Reading a nanobody interface one replacement at a time

The starting design is a 119-residue nanobody, modelled against a DUF1579 domain-containing protein from Bacillota. All structures and binding effects here are computed predictions, not experimental findings.

Target: MNEKALTAWLGQWEIERKDSNGKIIEVARLRPNHITDVGLNMFRDFLLGNISDGEIKYVVLGNSATVPADSDALLGAEQFRKQVTFQAADQATTGKLYTELYIADTEANGFKTEEIGWFAGASATGTANSGIMIARVLYSRQKTNLESWTIRRTDTIARG

Starting nanobody: QVQLVESGGGLVQPGGSLRLSCAASGSISSMFLIGWYRQAPGEQRESVASMFSWGGELYADSVKGRFTISRDNAKNTVALQMNSLKPEDTAVYYCHALSKEDKKGTQYWGQGTQVTVSS

Backbone model:
């Protein structure tokens, strides 16, 4: 029997694309996603004292359109990763935080994005496929050097 | 360093309106969010309304439909239009900003402006 309905760890994400003049091309907001099995186990292991680093460190783009599953531990085909450029606690809502990645017009070009992943923990480095992937979503868009992207993630650790 | 200065507070009767303004000494277009908090005597400071760098707005449930946040990037100001004021809106109102000047963010707070709703 699977537990139903509410989770204690809720994720949402959004993306803002701007052209070379800073004009907003697209804002896609409030797109929910599931936390992966390995993400939930990371949180469990933190509470057990088996790990001490659960920081969300990298946002990662890939070009696999395979449907996300809770059991995913990696992107299907990683193409680009970058260390998050901003992170902060929400100042009003208990247990809510923001994580942001800015991707400049010169970055992440030359492939079609089909997936986005968030990678955490001490093992998350600049090396492809490193870290604990806490979430994976589908987003289909070819980036060019005519635009920049800002990818934001909102995580809420809430009472069930 | 960014300095935030509030104005527009005062005494108003229930059902009345006030417009608060927050002037910033630095660019507000570079903030992750800017908005308003309030604190009544003996209570914790609470968020009232926030405007995010992408234009999103967030309101406390108790003020939705009555309060409207807006900003003027050219004047480096953020305003809070408060309509249909109630005695429970009585508080010191603070302008607040969270800067993206470093990865973890830097918070800025104004000194506060008193709003009193009483007949």
């Amino acid at each position: 029997m699977n537990e139903k309905a509410l989770t204690a760890w809720l994720g949402q994400w959004e993306i803002e694309r701007k052209d070379s003049n800073g004009k907003i091309i697209e804002v896609a907001r409030l797109r929910p996603n599931h936390i992966t099995d390995v993400g939930l186990n990371m949180f469990r292991d933190f509470l057990l004292g088996n790990i001490s680093d659960g920081e969300i460190k990298y946002v990662v783009l890939g070009n696999s359109a395979t449907v996300p599953a809770d059991s995913d531990a990696l992107l299907g085909a990683e193409q680009f990763r970058k260390q998050v450029t901003f992170q902060a606690a929400d100042q009003a809502t208990t247990g809510k935080l923001y994580t942001e990645l800015y991707i400049a017009d010169t970055e992440a070009n030359g492939f079609k994005t089909e997936e986005i992943g968030w990678f955490a923990g001490a093992s998350a480095t600049g090396t492809a496929n490193s870290g604990i992937m806490i979430a994976r979503v589908l987003y289909s868009r070819q980036k060019t050097n005519l635009e920049s992207w800002t990818i934001r993630r909102t995580d809420t650790i809430a009472r069930g | 360093q960014v300095q935030l200065v509030e104005s527009g507070g005062g005494l108003v009767q229930p059902g009345g309106s006030l417009r608060l303004s927050c002037a910033a000494s630095g660019s507000i277009s570079s903030m992750f969010l800017i908005g308003w908090y309030r604190q009544a005597p003996g209570e914790q400071r609470e968020s009232v309304a926030s405007m995010f760098s992408w234009g999103g707005e967030l309101y406390a449930d108790s003020v939705k439909g009555r309060f409207t946040i807006s900003r003027d990037n050219a004047k480096n100001t953020v305003a809070l239009q408060m309509n249909s004021l109630k005695p429970e809106d009585t508080a010191v109102y603070y302008c607040h900003a969270l800067s993206k000047e470093d990865k973890k963010g830097t918070q800025y707070w104004g000194q506060g402006t008193q709003v009193t709703v009483s007949s």

Numbering runs sequentially along each chain, without an antibody scheme. The nanobody lies across the target's strands, with Phe32 of CDR1, Phe52 of CDR2 and Leu98 of CDR3 covering target Phe86 and Tyr98. Its Trp54 rests against target Arg29 and Arg152, while CDR3 and framework residues meet the loop carrying target Gln91 and Ala92. Each mutant is compared with the parent sequence, meaning the best design so far.

Say we engineer Gln107Asn into CDR3. Is that a gain, a loss or no real change in binding?

Result: a predicted gain, and this mutant becomes the parent sequence. The shorter amide still touches target Gln91 but gives up its hydrogen bond to it. Binder Tyr37 now bonds to the backbone of target Ala92, and binder Leu98 reaches target Ala88. Despite some losses elsewhere, the shorter side chain may let its neighbours settle better.

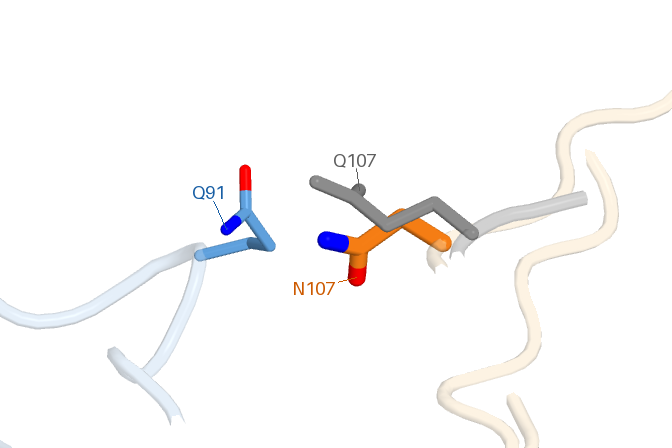
Gln107Asn beside target Gln91, with the old side chain gray, the new one orange and target residues blue. The close-ups each come from a single predicted structure, whose polar contacts are dashed; only those that persist from model to model count as bonds in the text.

Following Gly56Arg in CDR2, how does the binder compare with the parent sequence?

Result: it is predicted to bind comparably, and the parent stays. Glycine makes no steady contact. Arginine forms a salt bridge with target Glu14 but also lies against the positively charged target Arg29, so attraction and repulsion may cancel.

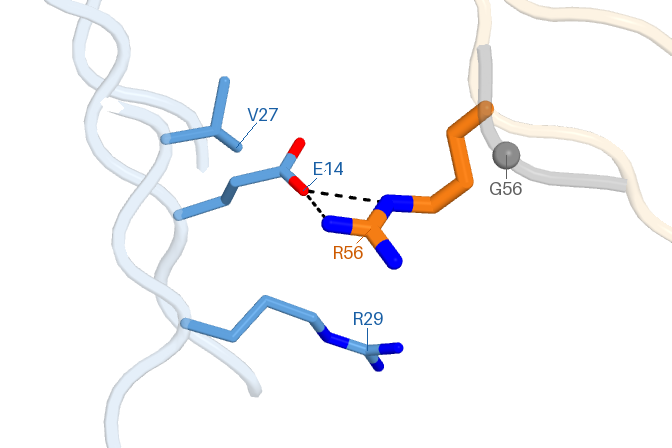
Gly56Arg with target Glu14, Val27 and Arg29.

Is Leu98Gln, in CDR3, an improvement or a regression?

Result: a large predicted regression. Leucine sits against target Phe86 and Ala88, whereas the glutamine mutant cannot be placed reliably on the target. A polar amide probably suits this nonpolar patch poorly.

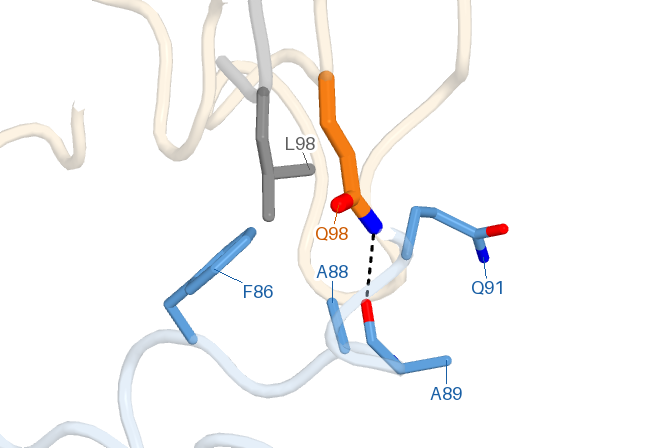
Leu98Gln with target Phe86, Ala88, Ala89 and Gln91.

Suppose CDR2 carries Phe52Leu. Does binding gain, lose or hold steady?

Result: a predicted loss. Phenylalanine lies against target Tyr98, which leucine only grazes, and binder Tyr37 loses its hold on target Ala92. Leucine is hydrophobic too, but seems to lack the ring's reach and flat face.

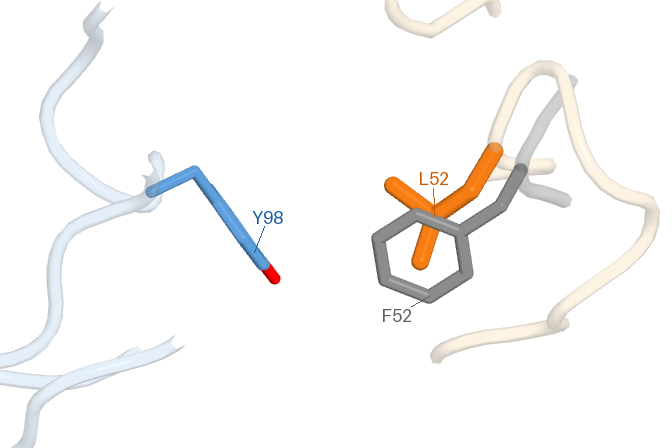
Phe52Leu beside target Tyr98.

With Phe32Ile in CDR1, how does the binder measure up?

Result: it is expected to bind far worse. Phenylalanine spans target Phe86 and Tyr98, and with isoleucine no convincing binding arrangement emerges. A compact, branched side chain probably cannot bridge the two rings.

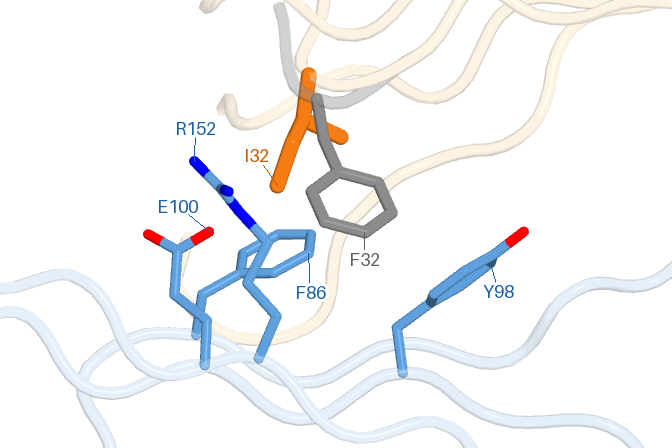
Phe32Ile with target Phe86, Tyr98, Glu100 and Arg152.

Is Phe52Tyr/Gly105Leu, spanning CDR2 and CDR3, a step forward or back?

Result: a large step back in predicted binding, with no dependable model of the complex. One replacement adds a hydroxyl to the ring touching target Tyr98. The other adds bulk where glycine skims target Phe86 and Gln87. Either could crowd the interface, and this mutant cannot separate them.

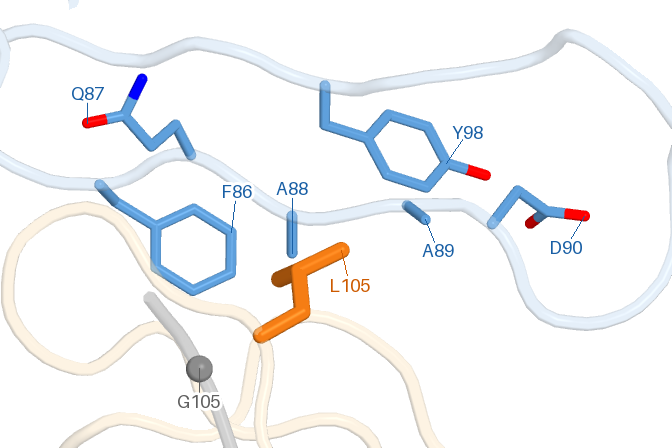
Gly105Leu, with the mutant laid onto the earlier design's pose, near target Phe86, Gln87, Ala88 and Tyr98.

Say we introduce Leu98Val. Gain, loss or no real change?

Result: a predicted loss. Leucine's packing against target Phe86 and Ala88 gives way to glancing contact with target Phe86 and Gln91, and binder Tyr37 and Asn107 lose contacts with the target's loop. Valine is nonpolar but apparently too short.

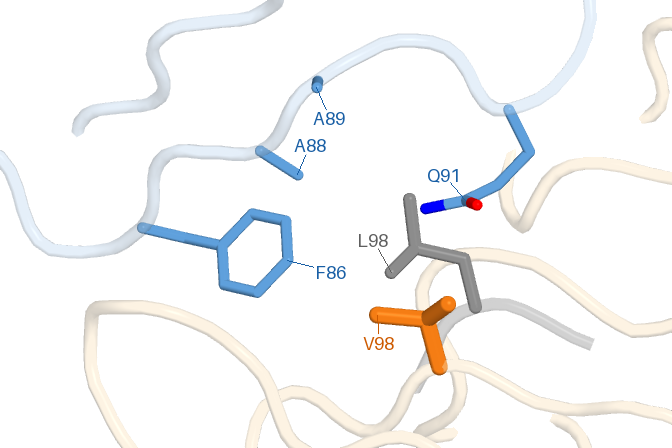
Leu98Val with target Phe86, Ala88, Ala89 and Gln91.

After Leu98Ala, how does the binder compare with the parent sequence?

Result: it is predicted to bind far worse, and its position on the target becomes uncertain. A lone methyl group presumably leaves empty most of the space that leucine fills beside target Phe86 and Ala88.

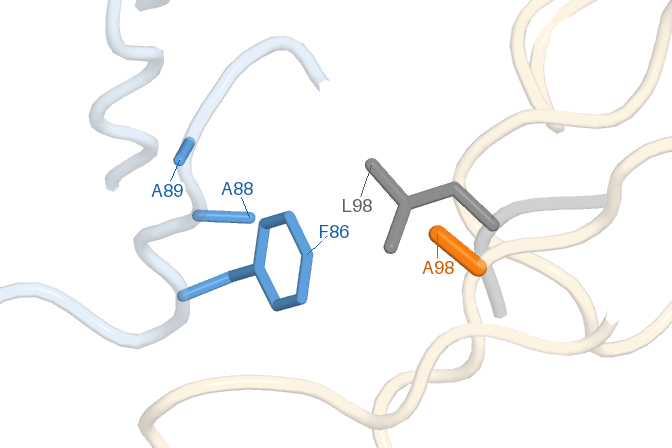
Leu98Ala with target Phe86, Ala88 and Ala89.

Is Lys100Arg, in CDR3, an improvement or a regression?

Result: neither; it is predicted to perform on par, and lysine stays. Both side chains lie against target Phe86 and form a salt bridge with target Glu100, though arginine also approaches the like charge of target Arg152. Either long, positive residue seems to serve.

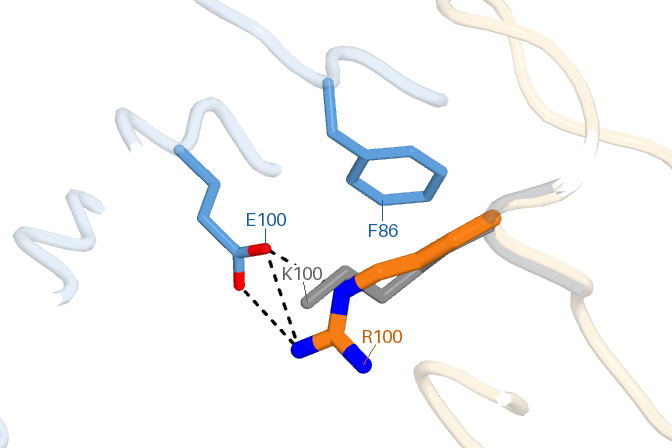
Lys100Arg with target Phe86 and Glu100.

If CDR2 receives Trp54His, does binding rise, fall or stay level?

Result: it is predicted to fall. In the parent, tryptophan covers target Glu14 and Arg152. Histidine keeps Arg152 and hydrogen bonds to it, but trades Glu14 for target Glu16. The new bond apparently cannot make up for the broad ring surface lost.

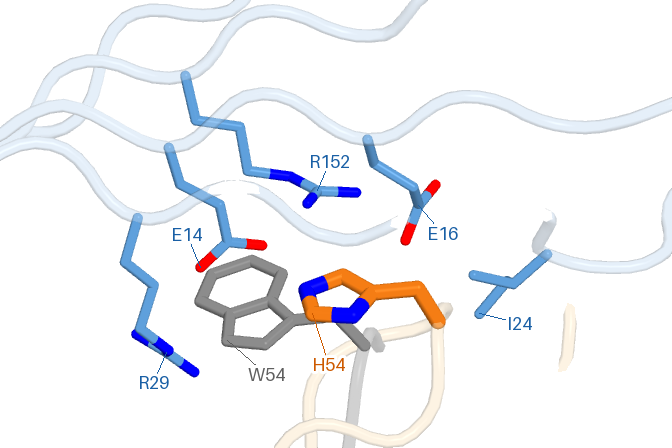
Trp54His with target Glu14, Glu16, Ile24, Arg29 and Arg152.

Following Lys103Tyr in CDR3, how does the binder fare?

Result: predicted binding is comparable, so the parent stays. Lysine touches target Val84 and pairs its backbone with that of target Gln87. Tyrosine keeps these contacts, spreads along target Thr85 to Gln87, and hydrogen bonds to target Glu55 and Gln87. More contacts need not mean a better design, and the shared backbone pairing may matter more here.

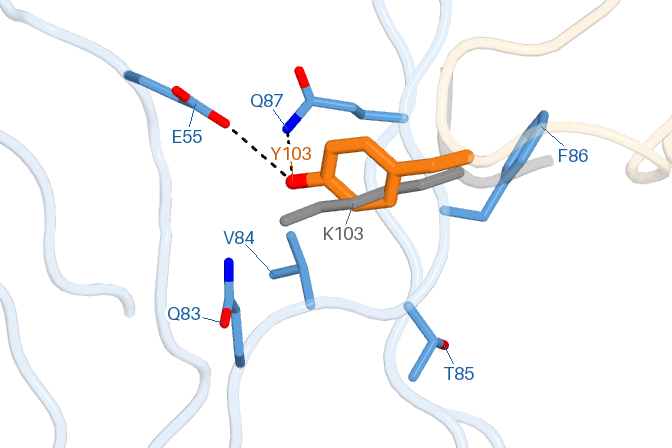
Lys103Tyr with target Glu55 and the stretch from Gln83 to Gln87.

Is Leu98Ile an advance or a setback?

Result: a predicted advance, and it joins Asn107 in the parent sequence. The side chain moves from target Phe86 and Ala88 to target Asp90 and Tyr98. Binder Leu33 also reaches Tyr98, and binder Gly105 pairs its backbone with target Gln87, although some contacts with target Gln91 and Ala92 go. Valine branches in the same place yet does worse, so isoleucine's length and shape probably count together.

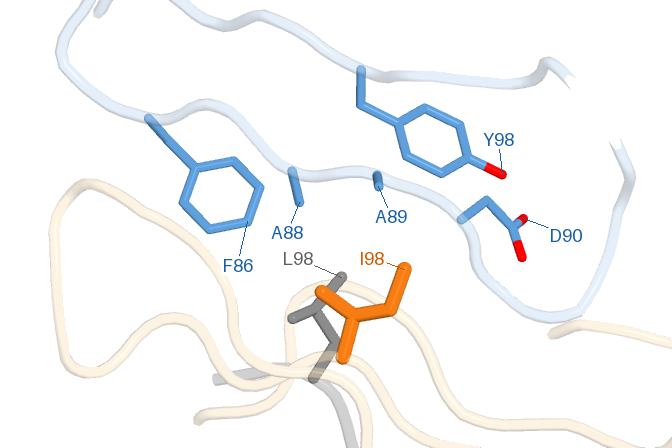
Leu98Ile with target Phe86, Ala88, Ala89, Asp90 and Tyr98.

Say we engineer Gly105Gln into CDR3. Gain, loss or no real change?

Result: a large predicted loss. Glutamine keeps the backbone pairing with target Gln87, adds packing against target Phe86 and Ala88, and bonds to the backbone of target Ala89. Meanwhile binder Leu33 leaves target Tyr98, and binder Ile98 leaves target Asp90. The added side chain may disturb the surrounding fit, but the contacts do not explain so large a drop.

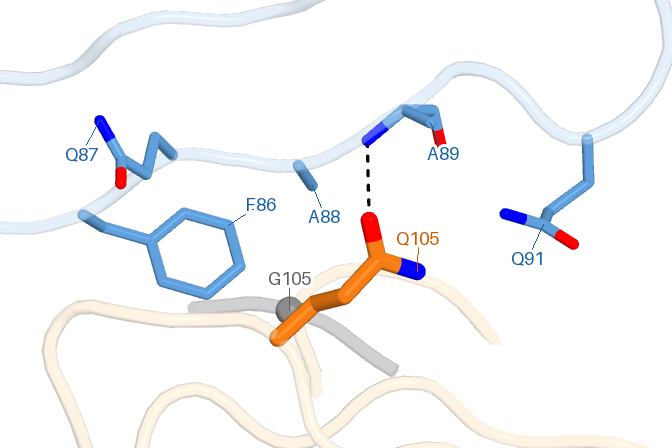
Gly105Gln with target Phe86, Gln87, Ala88, Ala89 and Gln91.

With Ile98Leu/Ser99Gly in CDR3, how does the binder compare with the parent sequence?

Result: it is expected to bind worse. Leucine returns to target Phe86 and Ala88, and binder Gly105 loses its backbone pairing with target Gln87. Serine and glycine alike only brush target Phe86. The earlier comparison of leucine and isoleucine suggests that this reversal contributes, while the effect of Ser99Gly remains unknown.

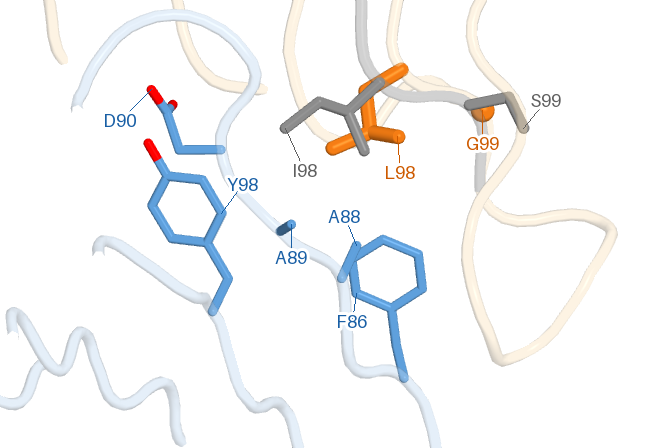
Ile98Leu/Ser99Gly with target Phe86, Ala88, Ala89, Asp90 and Tyr98.

Is Phe32Gly/Gly56Ala, across CDR1 and CDR2, an improvement or a regression?

Result: a large predicted regression, with no trustworthy placement on the target. The ring spanning target Phe86 and Tyr98 disappears, and a methyl group appears where glycine grazes target Arg29. Given Phe32Ile, the missing ring is the likelier cause, though neither replacement is tested alone.

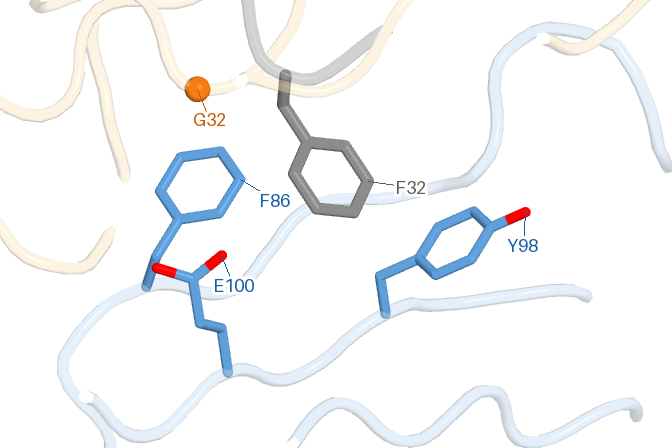
Phe32Gly with target Phe86, Tyr98 and Glu100.

Suppose CDR1 carries Phe32Tyr. Does binding gain, lose or hold steady?

Result: no real change is predicted, and phenylalanine stays. Tyrosine contacts the same target Phe86 and Tyr98. Taken with the isoleucine and glycine mutants, this suggests that the ring is what matters and the hydroxyl is merely tolerated.

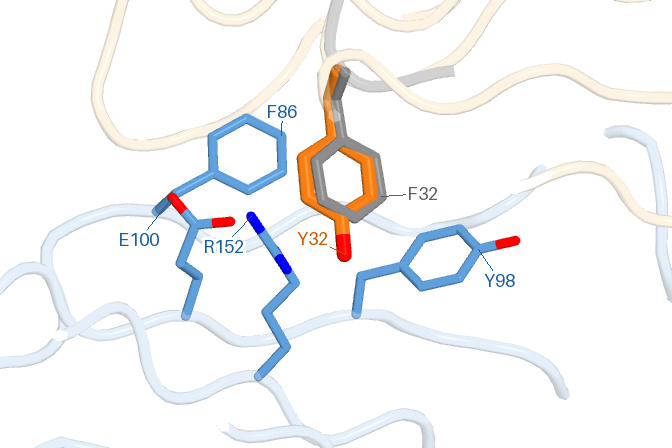
Phe32Tyr with target Phe86, Tyr98, Glu100 and Arg152.

Following Gly56Arg/Leu58Asp in CDR2, how does the binder compare with the parent sequence?

Result: it is predicted to bind better, and both replacements are kept. Arginine again forms a salt bridge with target Glu14, this time without crowding target Arg29. Aspartate, like leucine before it, makes only slight contact with target Lys96, though its negative charge may suit that neighbour. Gly56Arg alone was neutral in an earlier parent and Leu58Asp is never isolated, so neither can take the credit.

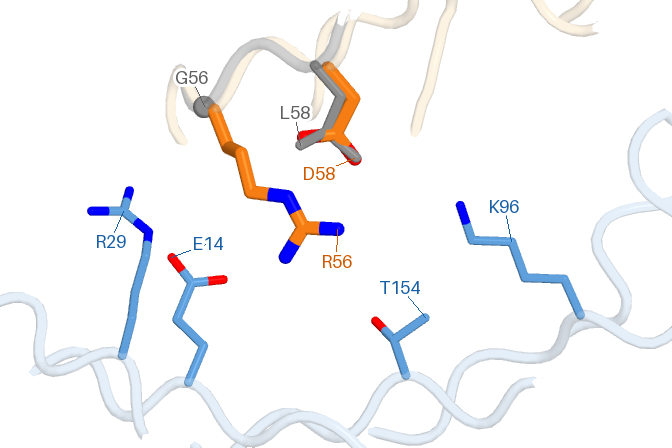
Gly56Arg/Leu58Asp with target Glu14, Arg29, Lys96 and Thr154.

The best design overall is Gly56Arg/Leu58Asp/Leu98Ile/Gln107Asn. It is predicted to bind far better than the starting nanobody, and its interface is modelled with confidence.

Final nanobody: QVQLVESGGGLVQPGGSLRLSCAASGSISSMFLIGWYRQAPGEQRESVASMFSWGREDYADSVKGRFTISRDNAKNTVALQMNSLKPEDTAVYYCHAISKEDKKGTNYWGQGTQVTVSS

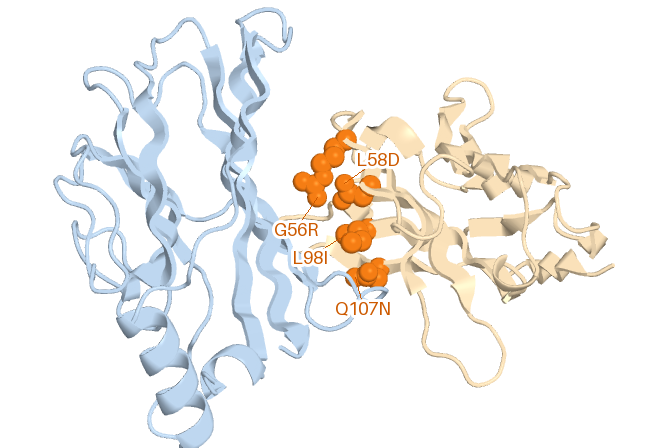
The whole final complex, with the target pale blue, the binder pale orange and side chains that differ from the start as orange spheres.

What does this target want from a binder? The predictions favor close nonpolar packing over target Phe86 and Tyr98. On the binder, that means phenylalanine or tyrosine at 32, phenylalanine rather than leucine at 52, and isoleucine at 98, with leucine second best. Around that core, they favor tryptophan at binder position 54 against target Glu14 and Arg152, and either lysine or arginine at 100 facing target Glu100. They also favor binder Asn107 beside target Gln91, and binder Arg56 and Asp58 as a pair. Binder positions 103 and 105 pair their backbones with target Gln87: the former accepts lysine or tyrosine, while the latter does best as glycine.

The predictions argue against removing the ring at binder position 32, shrinking the aromatics at 52 or 54, placing a short or polar residue at 98, and adding bulk at 105. Extra hydrogen bonds and contacts alone are no guarantee of better predicted binding.